Biochemist: How does a binder cover a patch of leucine, valine and proline while accommodating the charged side chains around it? That is the problem at this mostly helical site on a bacterial MPN domain-containing protein.

The target sequence, possibly one domain of the protein, is: METLYTFSAPVTEHQILEKAVEILESRLVSGNAFTRPNDTKAFLRCKLGEYEREVFGIMLLNNQHQLIEFNELFFGTIDSASVYPREVVKLVLERNASAVIFAHNHPSGDATPSQADRRITERLKDALALVDVRVLDHIVVGSDCVSFAERGWL

The starting minibinder is: MRYELLEVDGNIFFLRDKKTGNLRVVVFDPDTGKEYAFEFKKDDTDYDKDEILAVIKKYLESLR

Structural biologist: Every structure here is predicted, and every binding outcome is inferred from those predictions rather than measured. The binder has 64 residues, so any higher number belongs to the target. Initially, its strands place Phe13 and Phe28 around the target's Val89, Leu5 against Leu93, Tyr3 against Val131 and Asp132, and Arg24 and Glu35 beside Leu130.

Biochemist: What happens in the opening round, with Asn11Asp in a binder loop?

Structural biologist: It is favored by the calculation and becomes the current lead. Asn11 hydrogen-bonds to the target's Arg86, whereas Asp11 forms a salt bridge with it. Adding a complementary charge with almost no change in size probably explains the gain.

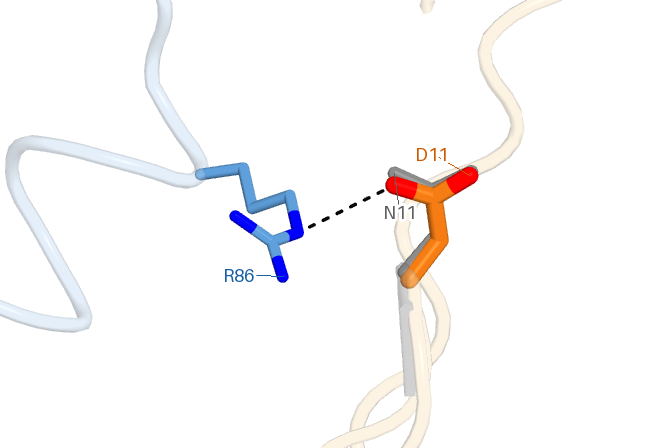
Asn11Asp beside Arg86, with the old side chain gray, the new one orange and target residues blue. The close-ups each come from a single predicted structure, whose polar contacts are dashed; only those that persist from model to model count as bonds in the text.

Biochemist: What about Val8Trp, Arg24Ile and Glu35Val, all on strands?

Structural biologist: Together they are strongly disfavored. In the current lead, Val8 only grazes Arg86, Arg24 hydrogen-bonds to the Leu130 backbone, and Glu35 pairs with Arg123. The variant cannot be placed reliably on the target. Losing both polar interactions might be responsible, but so might the bulky tryptophan.

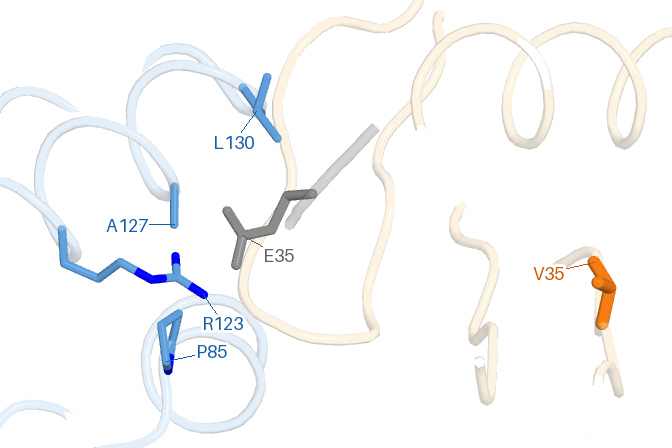
Glu35Val, laid onto the earlier design's pose, near target Pro85, Arg123, Ala127 and Leu130.

Biochemist: And Met1Gln, at the binder's amino terminus, with Glu35Trp?

Structural biologist: That pair is computed to be very unfavorable. Gln1 gives up methionine's contact with Leu93 and hydrogen-bonds to the Ala97 backbone. Trp35 loses the Arg123 salt bridge and spreads onto Pro85 and Arg86, while the binder's Phe28 loses those residues and Val89. The indole may be crowding Phe28 out, though neither mutation is tested alone.

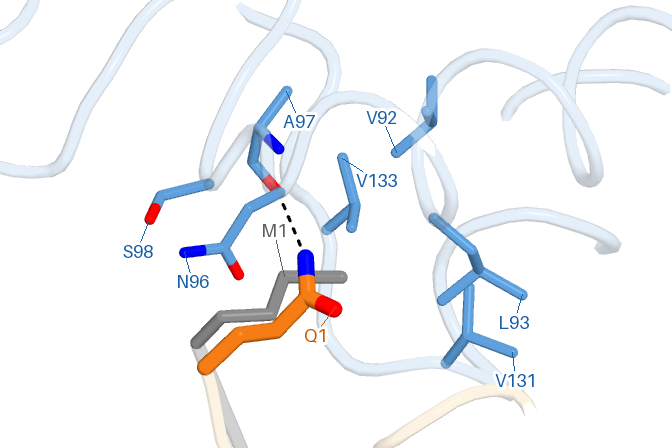
Met1Gln among target residues including Leu93, Asn96 and Ala97.

Biochemist: How do Asp31Glu, Glu35Gln and Asp48Lys fare?

Structural biologist: They are computed to be favorable, and all three join the current lead. Gln35 still lies against Ala127 and Leu130, although the salt bridge to Arg123 goes, as does Gly33's backbone hydrogen bond to that arginine. Meanwhile, the binder's Leu15 reaches Leu93 and Ala37 reaches Leu130, so added nonpolar contact may outweigh the polar losses. Loop positions 31 and 48 have no persistent target contact before or after, but could contribute indirectly.

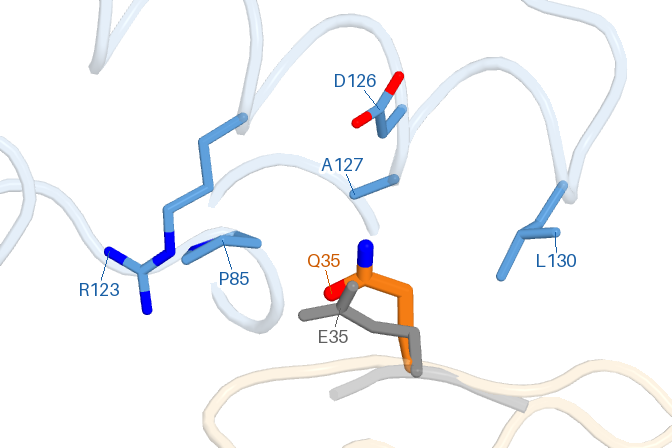
Glu35Gln with target residues including Arg123, Ala127 and Leu130.

Biochemist: What comes of Met1His with Phe28Arg?

Structural biologist: The calculation strongly disfavors them. Met1 normally touches Leu93, Asn96 and Val133, and Phe28, on the third strand, covers Pro85, Arg86 and Val89. No dependable arrangement emerges for the variant. One plausible cost is putting a positive charge on a largely nonpolar patch beside Arg86.

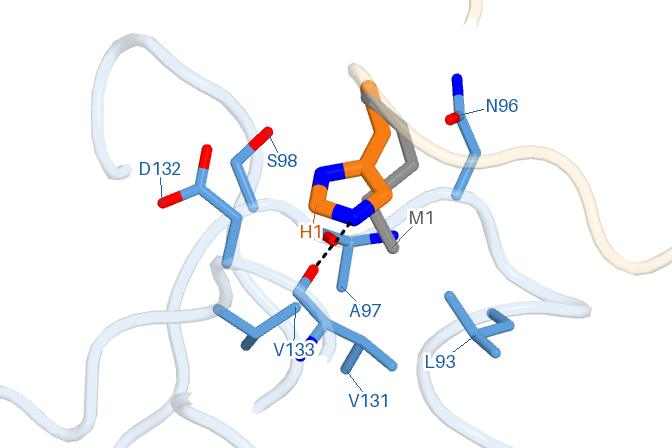
Met1His near target residues including Leu93, Asn96 and Val133.

Biochemist: Suppose that strand carries Arg24Phe and Phe28Asp.

Structural biologist: This too is computed to be highly unfavorable, and the binder's position becomes uncertain. Phenylalanine's side chain cannot replace Arg24's hydrogen bond to Leu130. Aspartate might seem a partner for Arg86, but it lacks the broad ring that covers Pro85 and Val89. Either loss could matter.

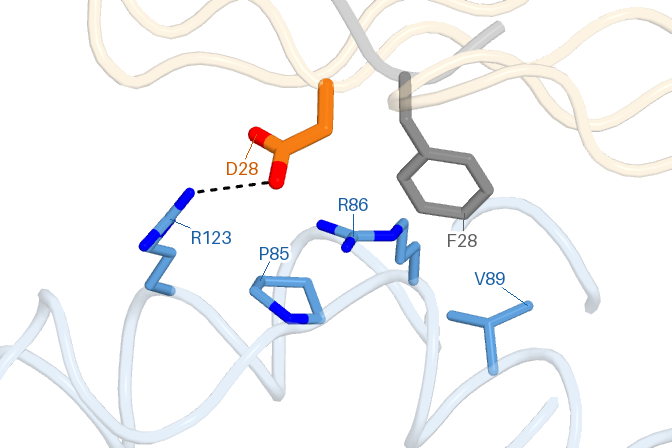
Phe28Asp with target Pro85, Arg86, Val89 and Arg123.

Biochemist: How about Met1Leu and Phe13Tyr?

Structural biologist: The pair is disfavored. Phe13, on the second strand, contacts Arg86, Val89, Lys90 and Leu93. Tyr13 adds a hydrogen bond to the Arg86 backbone but loses Leu93. Leu1 touches Asn96 and Ser98, leaving Leu93 and Val133, and Leu15 also comes off Leu93. The new bond apparently does not repay the reduced coverage of that leucine.

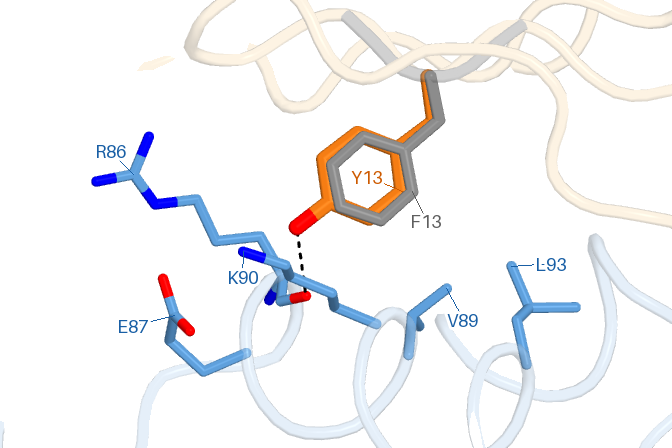
Phe13Tyr beside target residues including Arg86, Val89, Lys90 and Leu93.

Biochemist: What does the round with Asp11Tyr and Phe13Trp give?

Structural biologist: A strongly unfavorable computed result, with no trustworthy placement from which to read new contacts. Tyrosine removes the charge that pairs with Arg86, and tryptophan enlarges a ring that sits against the same target helix. Both could disturb the fit.

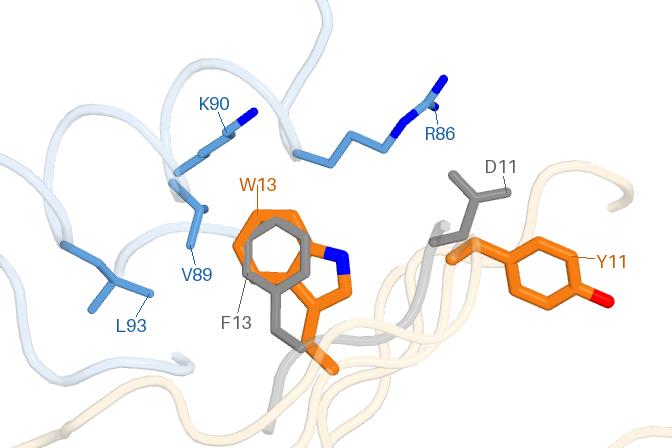
Phe13Trp and Asp11Tyr with target Arg86, Val89, Lys90 and Leu93.

Biochemist: And Val8Phe, on the first strand?

Structural biologist: It is computed to be about neutral, so the current lead keeps valine. Where Val8 just brushes Arg86, Phe8 rests against Lys90. An added contact, apparently at the edge of the site, need not improve a design.

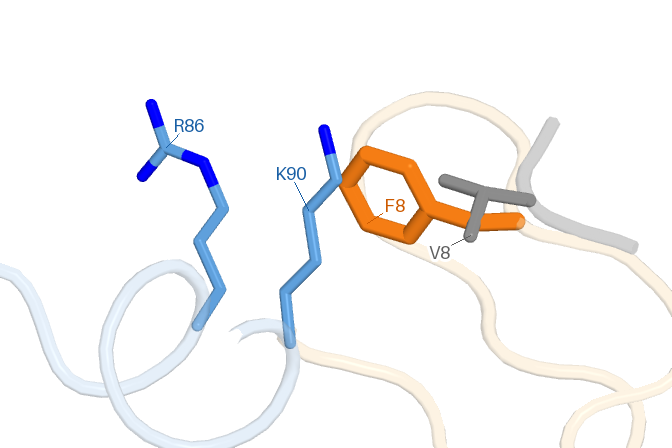
Val8Phe near target Arg86 and Lys90.

Biochemist: What does Phe13Trp do by itself?

Structural biologist: It is heavily disfavored by the calculation. Trp13 touches the same target residues as Phe13, but its neighbors suffer: Leu5 and Leu15 lose Leu93, and Phe28 loses Pro85. The larger ring probably props the sheet away from the helix. Here the penalty does trace to a single mutation.

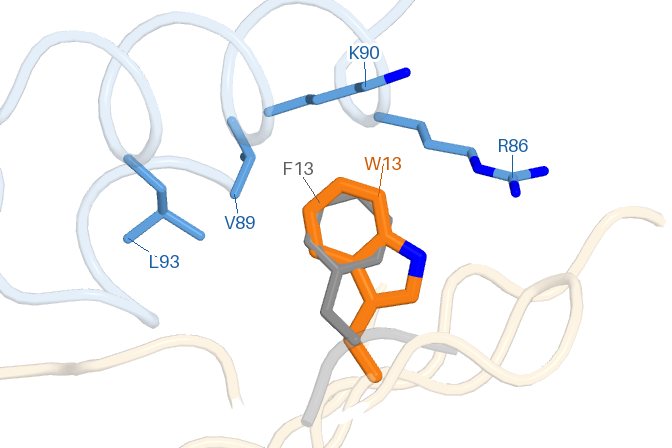
Phe13Trp with target Arg86, Val89, Lys90 and Leu93.

Biochemist: How about Thr32Ser in a loop, with Tyr59Phe in the binder's helix?

Structural biologist: The calculation favors them, and both are carried forward. One removes a methyl group and the other a hydroxyl. Neither position consistently touches the target before or after, so the contacts do not explain the improvement.

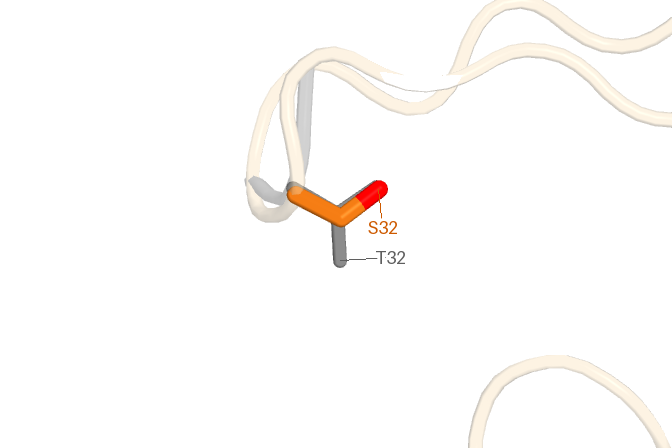
Thr32Ser, with no target residue close enough to be drawn.

Biochemist: What is the effect of Arg24Trp?

Structural biologist: It is computed to be unfavorable. Trp24 still hydrogen-bonds to the Leu130 backbone, but elsewhere the binder's Gly10 loses its backbone hydrogen bond to Arg86. Replacing a flexible, charged side chain with a rigid ring may shift how the binder sits, even though the local bond survives.

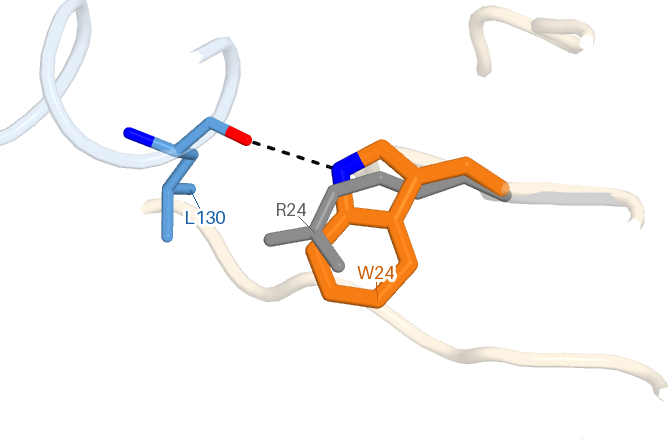
Arg24Trp beside target Leu130.

Biochemist: And Arg2Glu, in the amino-terminal loop, with Phe28Tyr?

Structural biologist: That combination is strongly disfavored. Arg2 scarcely meets Asp132, whereas Glu2 brings a like charge against it. Tyr28 leaves Pro85 and hydrogen-bonds to the Ala127 backbone. Val26 gains Leu130, Gln35 bonds to the Asp126 backbone, and Met1 loses Val133. Repulsion, a shifted interface or both could account for the result.

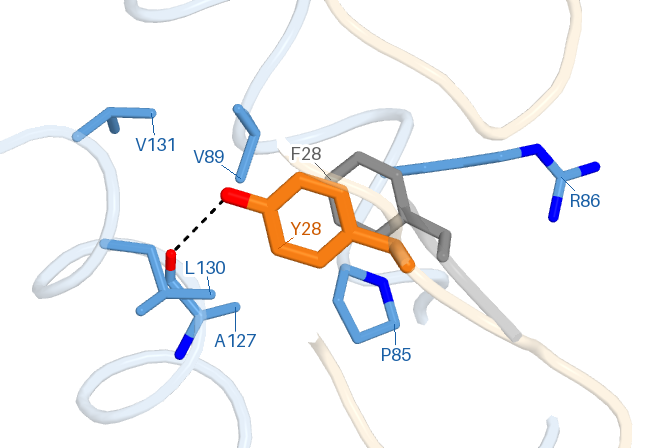
Phe28Tyr among target residues including Pro85, Arg86, Val89 and Ala127.

Biochemist: Where do the strand mutations Leu5Thr, Arg24Leu and Phe28Leu take the design?

Structural biologist: They are disfavored by a wide margin. Leu28 keeps phenylalanine's partners, but Thr5 hardly reaches Leu93, and Leu24 trades the Leu130 hydrogen bond for a glancing touch. The Gly10 bond to Arg86 and the Met1 contact with Val133 also disappear. New contacts from Val26 to Leu130 and Gln35 to Asp126 seem insufficient compensation, and the blame cannot be divided among the mutations.

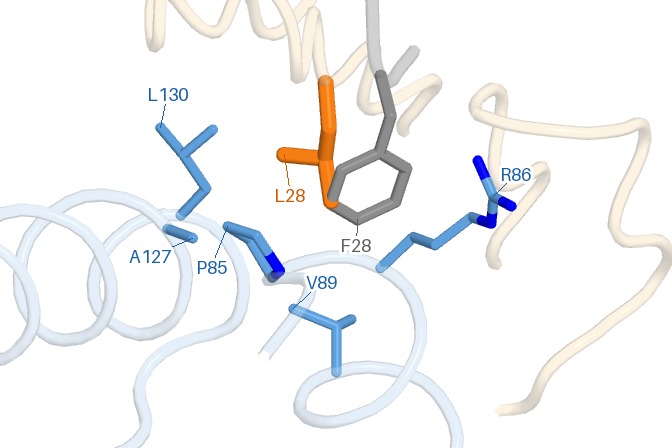
Phe28Leu with target Pro85, Arg86, Val89, Ala127 and Leu130.

Biochemist: What about Tyr3Asp, Asp11Ile and Arg24Leu?

Structural biologist: This round is computed to be very unfavorable, and the binding geometry is unresolved. The side chains that bond to Arg86 and Leu130 are gone, and an acid replaces the first-strand ring lying on Val131 and Asp132. Repulsion from Asp132 could compound those losses.

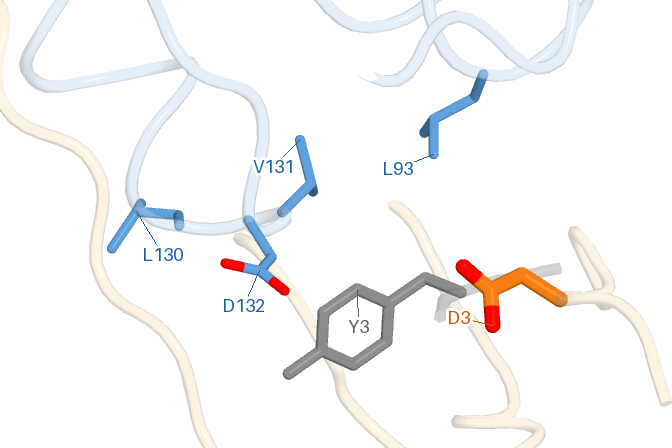
Tyr3Asp, laid onto the earlier design's pose, near target Leu93, Leu130, Val131 and Asp132.

Biochemist: How do Arg2Ser and Tyr3Met compare with the current lead?

Structural biologist: The calculation is essentially indifferent, so neither is kept. Ser2, like arginine, only skims Asp132, and Met3 retains Val131 while losing Asp132. The binder's Leu15 gains Val131 and Arg24 forms a salt bridge with Asp132, but Asp17 also approaches that acid. These gains and costs may cancel.

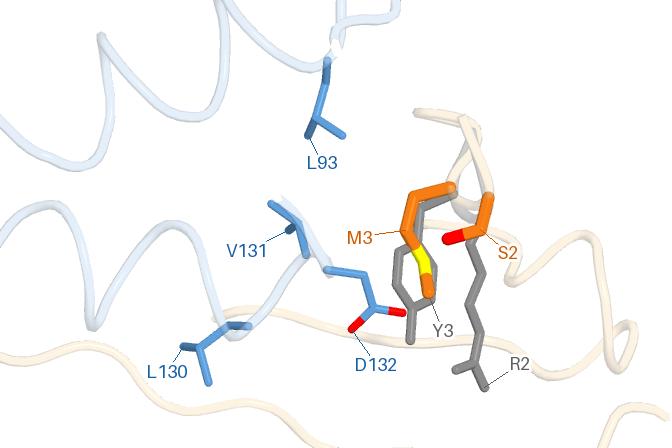
Tyr3Met and Arg2Ser with target Leu93, Leu130, Val131 and Asp132.

Biochemist: Which design comes out best overall?

Structural biologist: The one carrying Asn11Asp, Asp31Glu, Thr32Ser, Glu35Gln, Asp48Lys and Tyr59Phe. The calculation strongly favors it over the start, and its interface is confidently predicted.

Its sequence is: MRYELLEVDGDIFFLRDKKTGNLRVVVFDPESGKQYAFEFKKDDTDYKKDEILAVIKKFLESLR

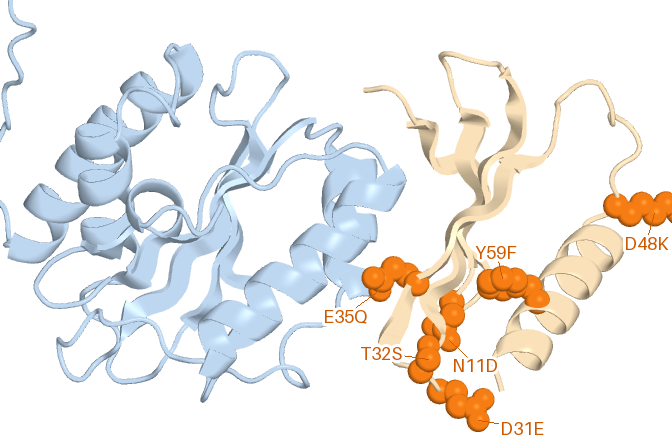
The whole final complex, with the target pale blue, the binder pale orange and side chains that differ from the start as orange spheres.

Biochemist: So what does this target want from a binder?

Structural biologist: The predictions favor a closely fitted nonpolar center, with Phe13 and Phe28 covering the target helix from Pro85 to Leu93, helped by Leu5. Around it, they favor Asp11 opposite Arg86, the only improvement isolated to one mutation, and Arg24 at the Leu130 backbone. Glutamine suits position 35, against Ala127 and Leu130, though it arrives alongside other changes. There is some latitude for phenylalanine at position 8 and, together with Ser2, methionine at position 3.

They disfavor tryptophan at 13 or 24, even when its local contacts survive. Less certainly, because the mutations come in groups, they argue against replacing Phe28 or Met1, putting tyrosine at 13 or valine or tryptophan at 35, removing the charge at 11, and placing acids at 2 or 3 near the target's Asp132.